# Shaping a minibinder against the ribonuclease VapC

VapC is a bacterial ribonuclease, known as the toxin of VapBC toxin-antitoxin systems. The site considered here comprised several helices and their adjoining loops, where hydrophobic side chains and exposed backbone lay alongside charged residues.

Target sequence: MNRLILLDTGPLVALLNGRDKYHEWAKLQWAQVAPPFLTCESVLSEACFLLRAVRGGSAAVMELLARRVVEAAFHLEDHIEPVARLLRKYADVPMSPADGCLVRMAELSAESTILTLDRDFRLYRKSGRHIVPAIMPQES

The binder was a 63-residue protein with two helices joined by a loop.

Starting binder sequence: MTLSEREGARLFLLRAEAFLAAIDVLHRHQQDDDPPAIAREFDEAFGHYFAVNREEQRVAALQ

The two are predicted to dock like this:
Amino acid sequence: MNRLILLDTGPLVALLNGRDKYHEWAKLQWAQVAPPFLTCESVLSEACFLLRAVRGGSAAVMELLARRVVEAAFHLEDHIEPVARLLRKYADVPMSPADGCLVRMAELSAESTILTLDRDFRLYRKSGRHIVPAIMPQES
Amino acid sequence: MTLSEREGARLFLLRAEAFLAAIDVLHRHQQDDDPPAIAREFDEAFGHYFAVNREEQRVAALQ
Repeated sequence: MNRLILLDTGPLVALLNGRDKYHEWAKLQWAQVAPPFLTCESVLSEACFLLRAVRGGSAAVMELLARRVVEAAFHLEDHIEPVARLLRKYADVPMSPADGCLVRMAELSAESTILTLDRDFRLYRKSGRHIVPAIMPQES
Repeated sequence: MTLSEREGARLFLLRAEAFLAAIDVLHRHQQDDDPPAIAREFDEAFGHYFAVNREEQRVAALQ
């Protein structure tokens, strides 16, 4: 069964950094999902920065895009007000721009699931009050 | 289980295995003293994964 997966920064970094605490978990999650993984440019920018100490880290992110394993499937400029509302609503968490974009993407696709390491996704709601479906590691 | 469902399950497992193998290759190259260029690493590591994924998508479309 193919799921529509919305990819957060954490699992992308965890996949590409073999020393990441969640590397093995990320590998198993990625292996169970048919590409493409959908994401936004904010996630890609965060991932490239966090992978700066990993040899070839940014290049690997770009290669996943070039080979359509990952797709930047969100045009923020078309969704400014909904994202701004989310950022205001969750300012005290705080919600990052990347998280706001991912929640908006989840609002646009009823059958999507967010792949994340960030437990704050349990706090976010889509379309006002609906749980955002998410895959994340079990808490330790 | 139908023949189509059995073929889909087989291809799912093959794709998953190919993906894990490709990631392991990529990370071994990260440890090498003189690794190949990233695009060549991806071609060598992920070529089989891409082939299996295309076949999996083809089988899914027959439903």

All structures were predicted, and every binding outcome was computed from them rather than measured. Each trial edited the running best, initially the starting design, and its edits were carried forward only if predicted binding improved.

## The second helix and the target's Arg67

The first trial changed the binder's Phe42 to Leu, and predicted affinity improved greatly. From the second helix, phenylalanine had lain against the target's Ala60, Glu63, Leu64 and Arg67, of which leucine touched only Glu63. The binder's Asp33 also gained a salt bridge to the target's Arg55. Since the smaller side chain did better with less contact, the ring may have crowded the interface. This variant became the running best.

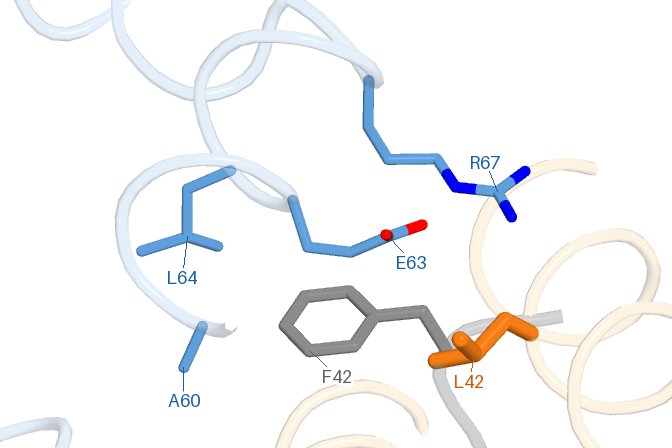
Phe42 to Leu beside the target's Ala60, Glu63, Leu64 and Arg67, with the old side chain gray, the new one orange and target residues blue. The close-ups each come from a single predicted structure, whose polar contacts are dashed; the description keeps to bonds found in a majority of the models.

Next door, the binder edit Asp43 to Tyr was predicted to be strongly affinity-lowering. Aspartate had formed a salt bridge with the target's Arg67, whereas the variant could not be placed reliably on the target. A bulky, neutral ring cannot replace that charge pairing, which probably helped position the helix.

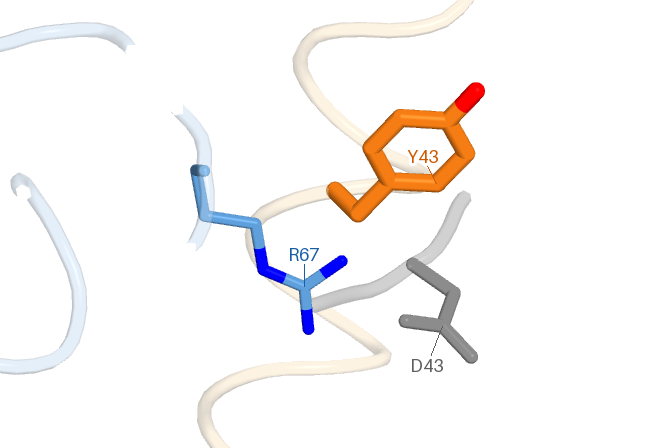
Asp43 to Tyr, laid onto the earlier design's pose, beside the target's Arg67.

## The face formed by both helices

Three binder edits together, Arg15 to Ala, Phe19 to Met and Tyr49 to Ile, produced far looser predicted binding than the running best. Arginine had hydrogen-bonded to the backbone of the target's Ala31 and Val33 and touched its Ala34. Phenylalanine had nestled against the target's Leu15, Trp30 and Ala31, and tyrosine against its Pro35. No dependable bound arrangement emerged, and the loss could not be assigned to any one edit.

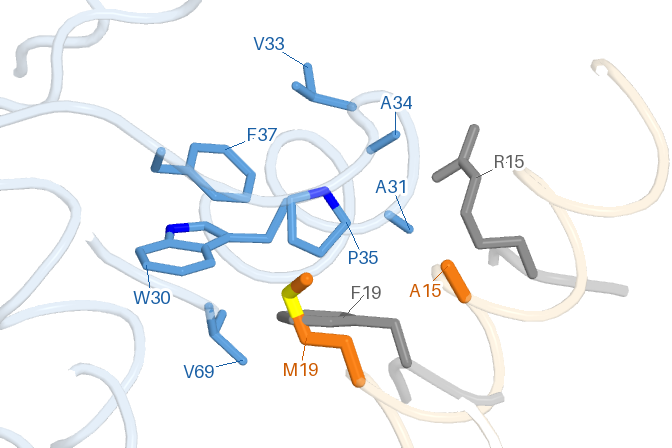
Phe19 to Met and Arg15 to Ala, with target residues including Trp30, Ala31, Val33 and Ala34.

For the binder's Leu26 to Ala variant, computed affinity declined sharply. Leucine had reached from the first helix to the target's Ala60, Glu63 and Leu64; with alanine, the binder's placement became uncertain. A lone methyl group was probably too short to cover that surface.

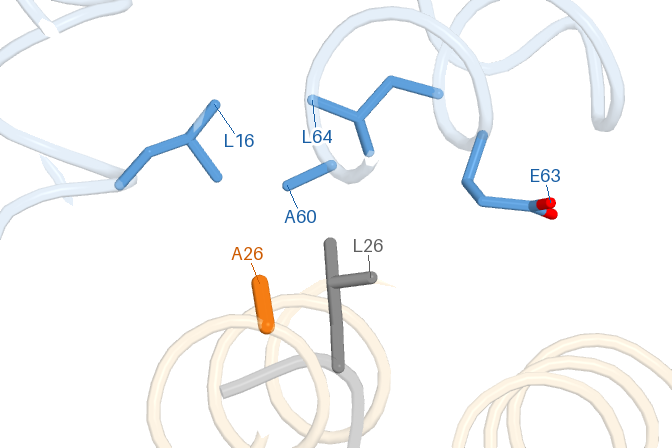
Leu26 to Ala among the target's Leu16, Ala60, Glu63 and Leu64.

Phe46 to His, in the binder's second helix, was modelled as strongly affinity-lowering. Phenylalanine had rested on the target's Arg67 and Val69, and the variant yielded no trustworthy complex. Histidine keeps a ring but is smaller and more polar, so it likely suited the valine and the arginine's hydrocarbon stem less well.

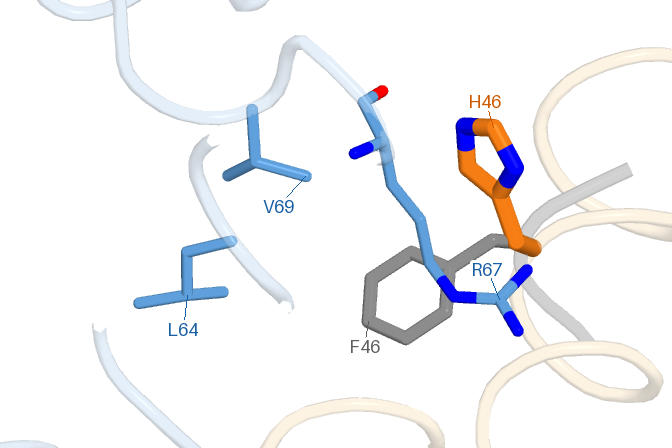
Phe46 to His near the target's Leu64, Arg67 and Val69.

Phe19 to Leu in the binder gave much looser predicted binding than the running best. Leucine still met the target's Trp30 but no longer reached its Leu15 or Ala31, and the binder's Asp33 lost its salt bridge to the target's Arg55. Hydrophobicity alone seemed insufficient here, perhaps because spanning the patch required a broad, flat ring.

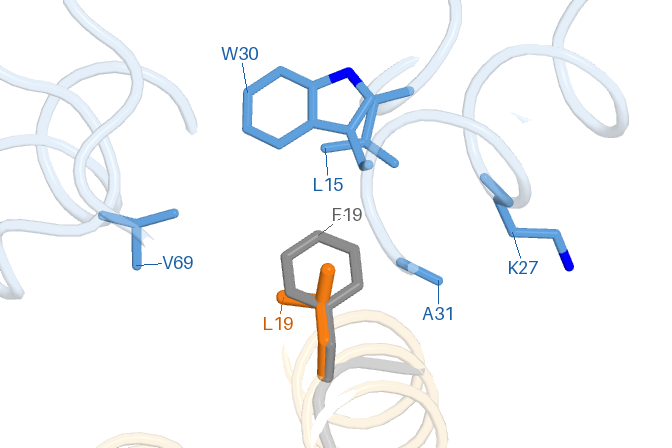
Phe19 to Leu with the target's Leu15, Lys27, Trp30, Ala31 and Val69.

When a trial changed the binder's Leu42 to Thr, predicted affinity held steady. Leucine had leaned on the target's Glu63, while threonine merely grazed that residue and the target's Arg67. This supported the idea that the earlier gain here came from removing bulk, with little need for leucine itself. Leucine stayed in the running best.

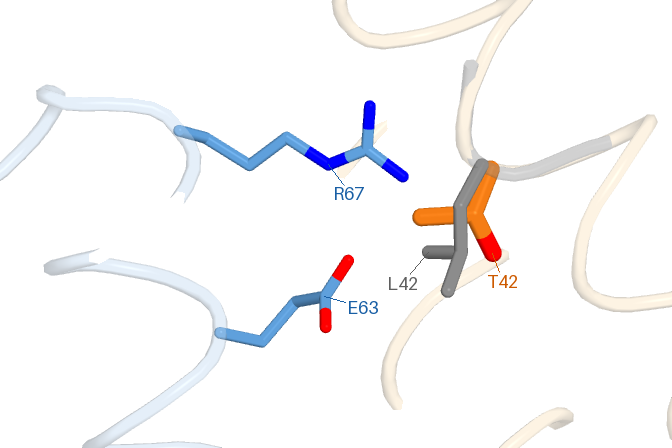
Leu42 to Thr beside the target's Glu63 and Arg67.

## Along the first helix

Gln30 to Met, near the end of the binder's first helix, was predicted to be affinity-enhancing. Both side chains touched the target's Gly56 and Ala60, so the contacts alone did not explain the gain. Methionine has a similar reach without a polar amide, and may have been easier to bury against these small residues. The edit joined Leu42 in the running best.

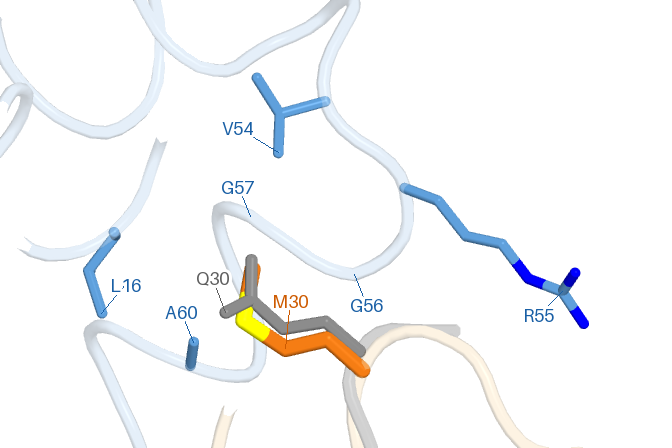
Gln30 to Met with target residues including Leu16, Arg55, Gly56 and Ala60.

For the binder's Leu13 to Glu variant, computed affinity stayed about level. Neither side chain engaged the target consistently, which probably explained why a charge was tolerated. Elsewhere, the binder's Phe46 gained contact with the target's Leu64, and the binder's Met30 lost contact with the target's Gly56. The edit was not kept.

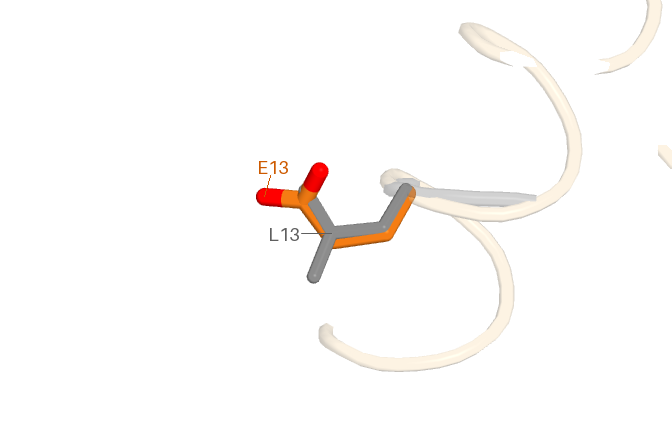
Leu13 to Glu, with no target residue close enough to draw.

Combining Phe12 to His, Leu13 to Glu and Ala16 to Pro in the binder produced looser predicted binding. Histidine gave up phenylalanine's contact with the target's Gln32, glutamate made no lasting contact, and proline touched the target's Ala31 as alanine had. The binder's Arg15 gained a hydrogen bond to the backbone of the target's Gln32, and the binder's Phe46 reached the target's Leu64. Proline lacks a backbone amide hydrogen and may have strained the middle of the helix, but its effect was not separated from the histidine's.

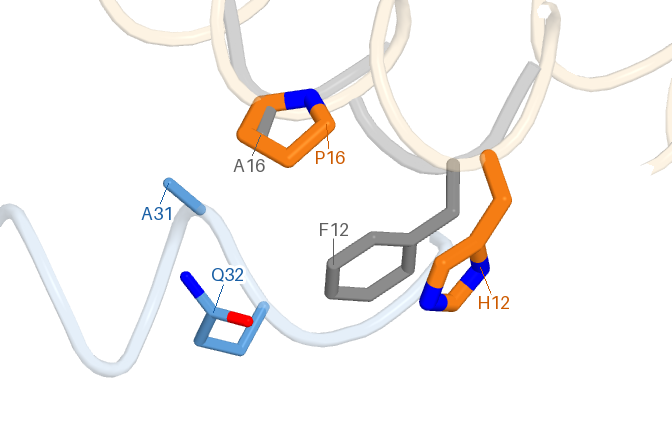
Ala16 to Pro and Phe12 to His beside the target's Ala31 and Gln32.

Tried alone, the binder edit Phe19 to Met was modelled as affinity-lowering. Methionine retained contact with the target's Trp30 and Ala31 but missed its Leu15. The decline was plain, though less severe than with leucine, which had also missed the target's Ala31. Both results suggested that covering the whole patch mattered, and phenylalanine remained.

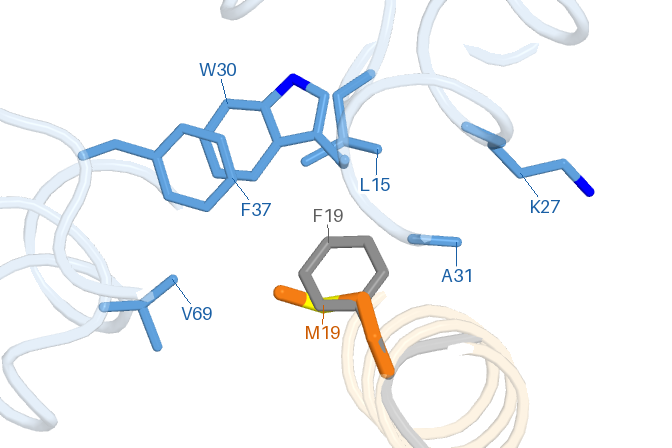
Phe19 to Met with target residues including Leu15, Trp30 and Ala31.

## The periphery: amino terminus and connecting loop

Leu3 to Pro in the binder gave predicted binding equivalent to the running best, and was not adopted. Neither residue had a stable contact with the target. Proline is generally easier to accommodate in a helix's first turn, where its missing amide hydrogen costs little.

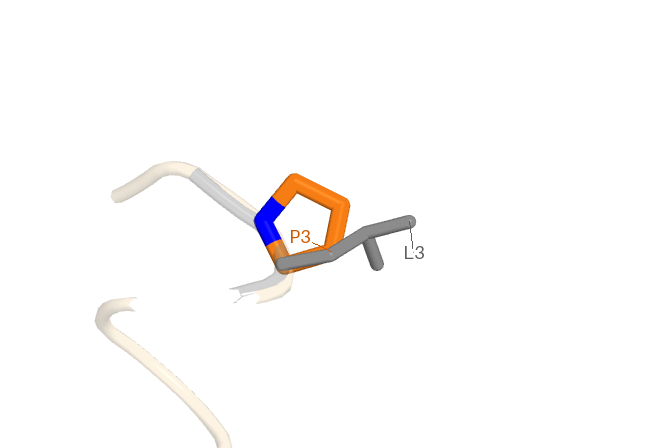
Leu3 to Pro, with no target residue within drawing range.

For Asp33 to Pro, in the binder's loop, expected affinity also held steady. Aspartate's salt bridge to the target's Arg55 disappeared, and proline made no persistent contact in its place. That bridge therefore seemed dispensable, as exposed ion pairs often are. As in the preceding trial, the binder's Met30 slipped off the target's Gly56, and the running best was unchanged.

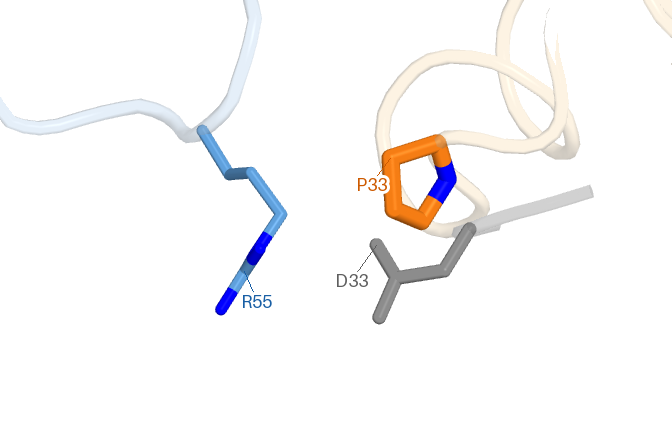
Asp33 to Pro near the target's Arg55.

A variant carrying the binder edits Leu3 to Pro, Ser4 to Ile and Pro35 to Asn was predicted to be affinity-enhancing. None of these positions touched the target steadily, before or after. Elsewhere, the binder's Gln31 settled against the target's Arg55, the binder's Leu42 met the target's Glu63 and Arg67, and the binder's Met30 left the target's Gly56. The benefit may have come indirectly from a shift in seating. Leu3 to Pro alone had been neutral, and no single edit could be credited. All three were carried forward.

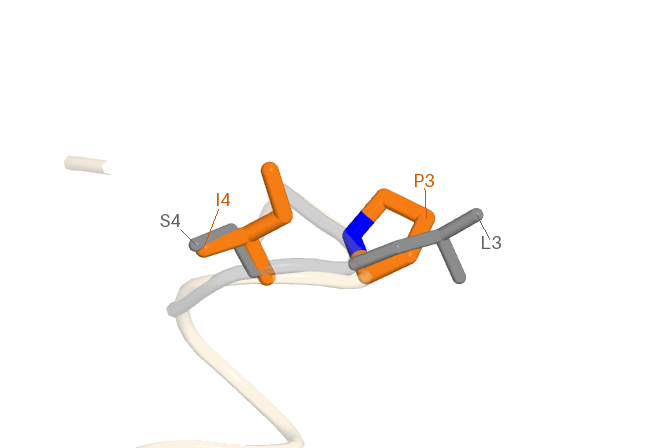
Leu3 to Pro and Ser4 to Ile, with no target residue near enough to show.

## Opposite the target's Ala31 and Glu63

Ala16 to Leu, Leu20 to Gln and Leu42 to Trp in the binder together produced far looser computed binding. The new leucine kept alanine's contact with the target's Ala31 and added its Gln32. Glutamine only brushed the target's Lys27 and Ala31, where the old leucine had packed, and tryptophan kept the target's Arg67 but lost its Glu63. The binder's Leu26 also came away from the target's Glu63 and Leu64. Added bulk and lost hydrophobic packing were both plausible causes, and the trial could not distinguish them.

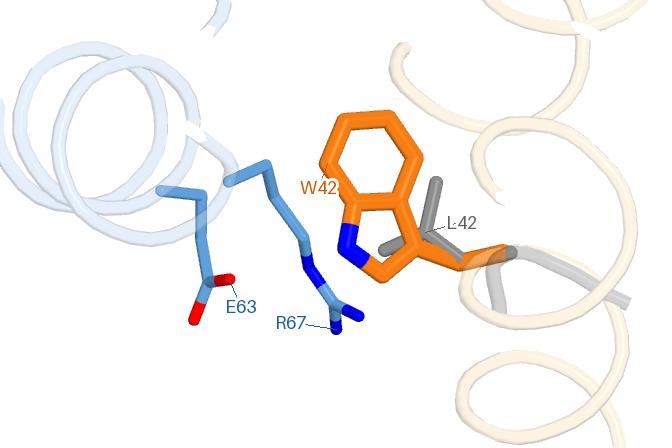
Leu42 to Trp beside the target's Glu63 and Arg67.

For the binder's Leu42 to Asp variant, predicted affinity was about unchanged. Leucine had touched the target's Glu63 and Arg67; aspartate formed a salt bridge with the arginine but sat near the like-charged glutamate, so attraction and repulsion may have offset each other. The binder's Asp33 and Phe46 gained contacts with the target's Arg55 and Leu64, respectively. Meanwhile, the binder's Leu26 left the target's Glu63 and Leu64, and the binder's Gln31 stopped resting on the target's Arg55. Leucine was retained.

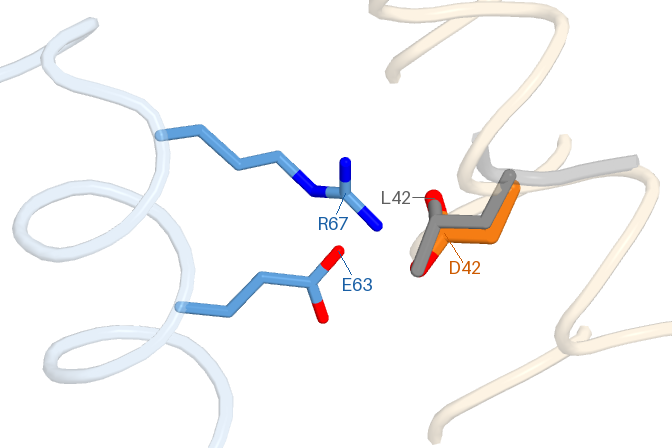
Leu42 to Asp beside the target's Glu63 and Arg67.

## The interface as a whole

The overall best design carried Leu3 to Pro, Ser4 to Ile, Gln30 to Met, Pro35 to Asn and Phe42 to Leu. Its interface was modelled with confidence, and its predicted binding was far better than that of the starting design.

Final binder sequence: MTPIEREGARLFLLRAEAFLAAIDVLHRHMQDDDNPAIARELDEAFGHYFAVNREEQRVAALQ

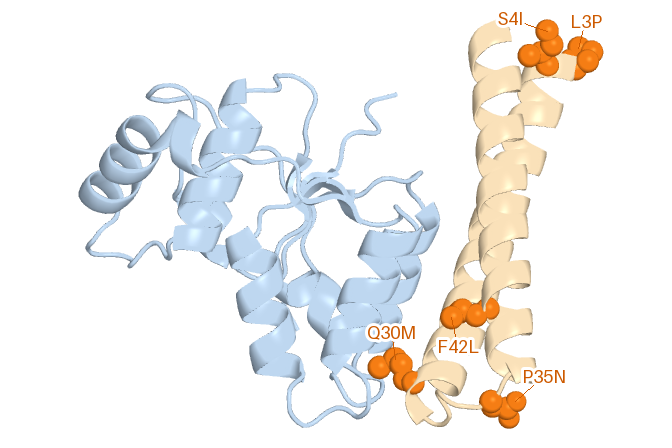
The whole final complex, with the target pale blue, the binder pale orange and side chains that differ from the start as orange spheres.

The predictions favored a hydrophobic center on the binder: a broad ring at position 19 against the target's Leu15, Trp30 and Ala31, leucine's reach at 26 toward the target's Glu63 and Leu64, and a nonpolar ring at 46 against the target's Arg67 and Val69. They also favored an acidic residue at binder position 43, paired with the target's Arg67, and methionine over glutamine at 30, beside the target's Ala60. The binder's Phe12, Arg15, Ala16, Leu20 and Tyr49 appeared worth keeping, though they were edited only in combinations.

Binder positions 3, 13 and 33 tolerated the substitutions tried, and position 42 accepted modest side chains, whether nonpolar, polar or acidic. The predictions argued against a large aromatic at 42, smaller or more polar residues in the hydrophobic center and, less certainly, proline in the middle of the first helix.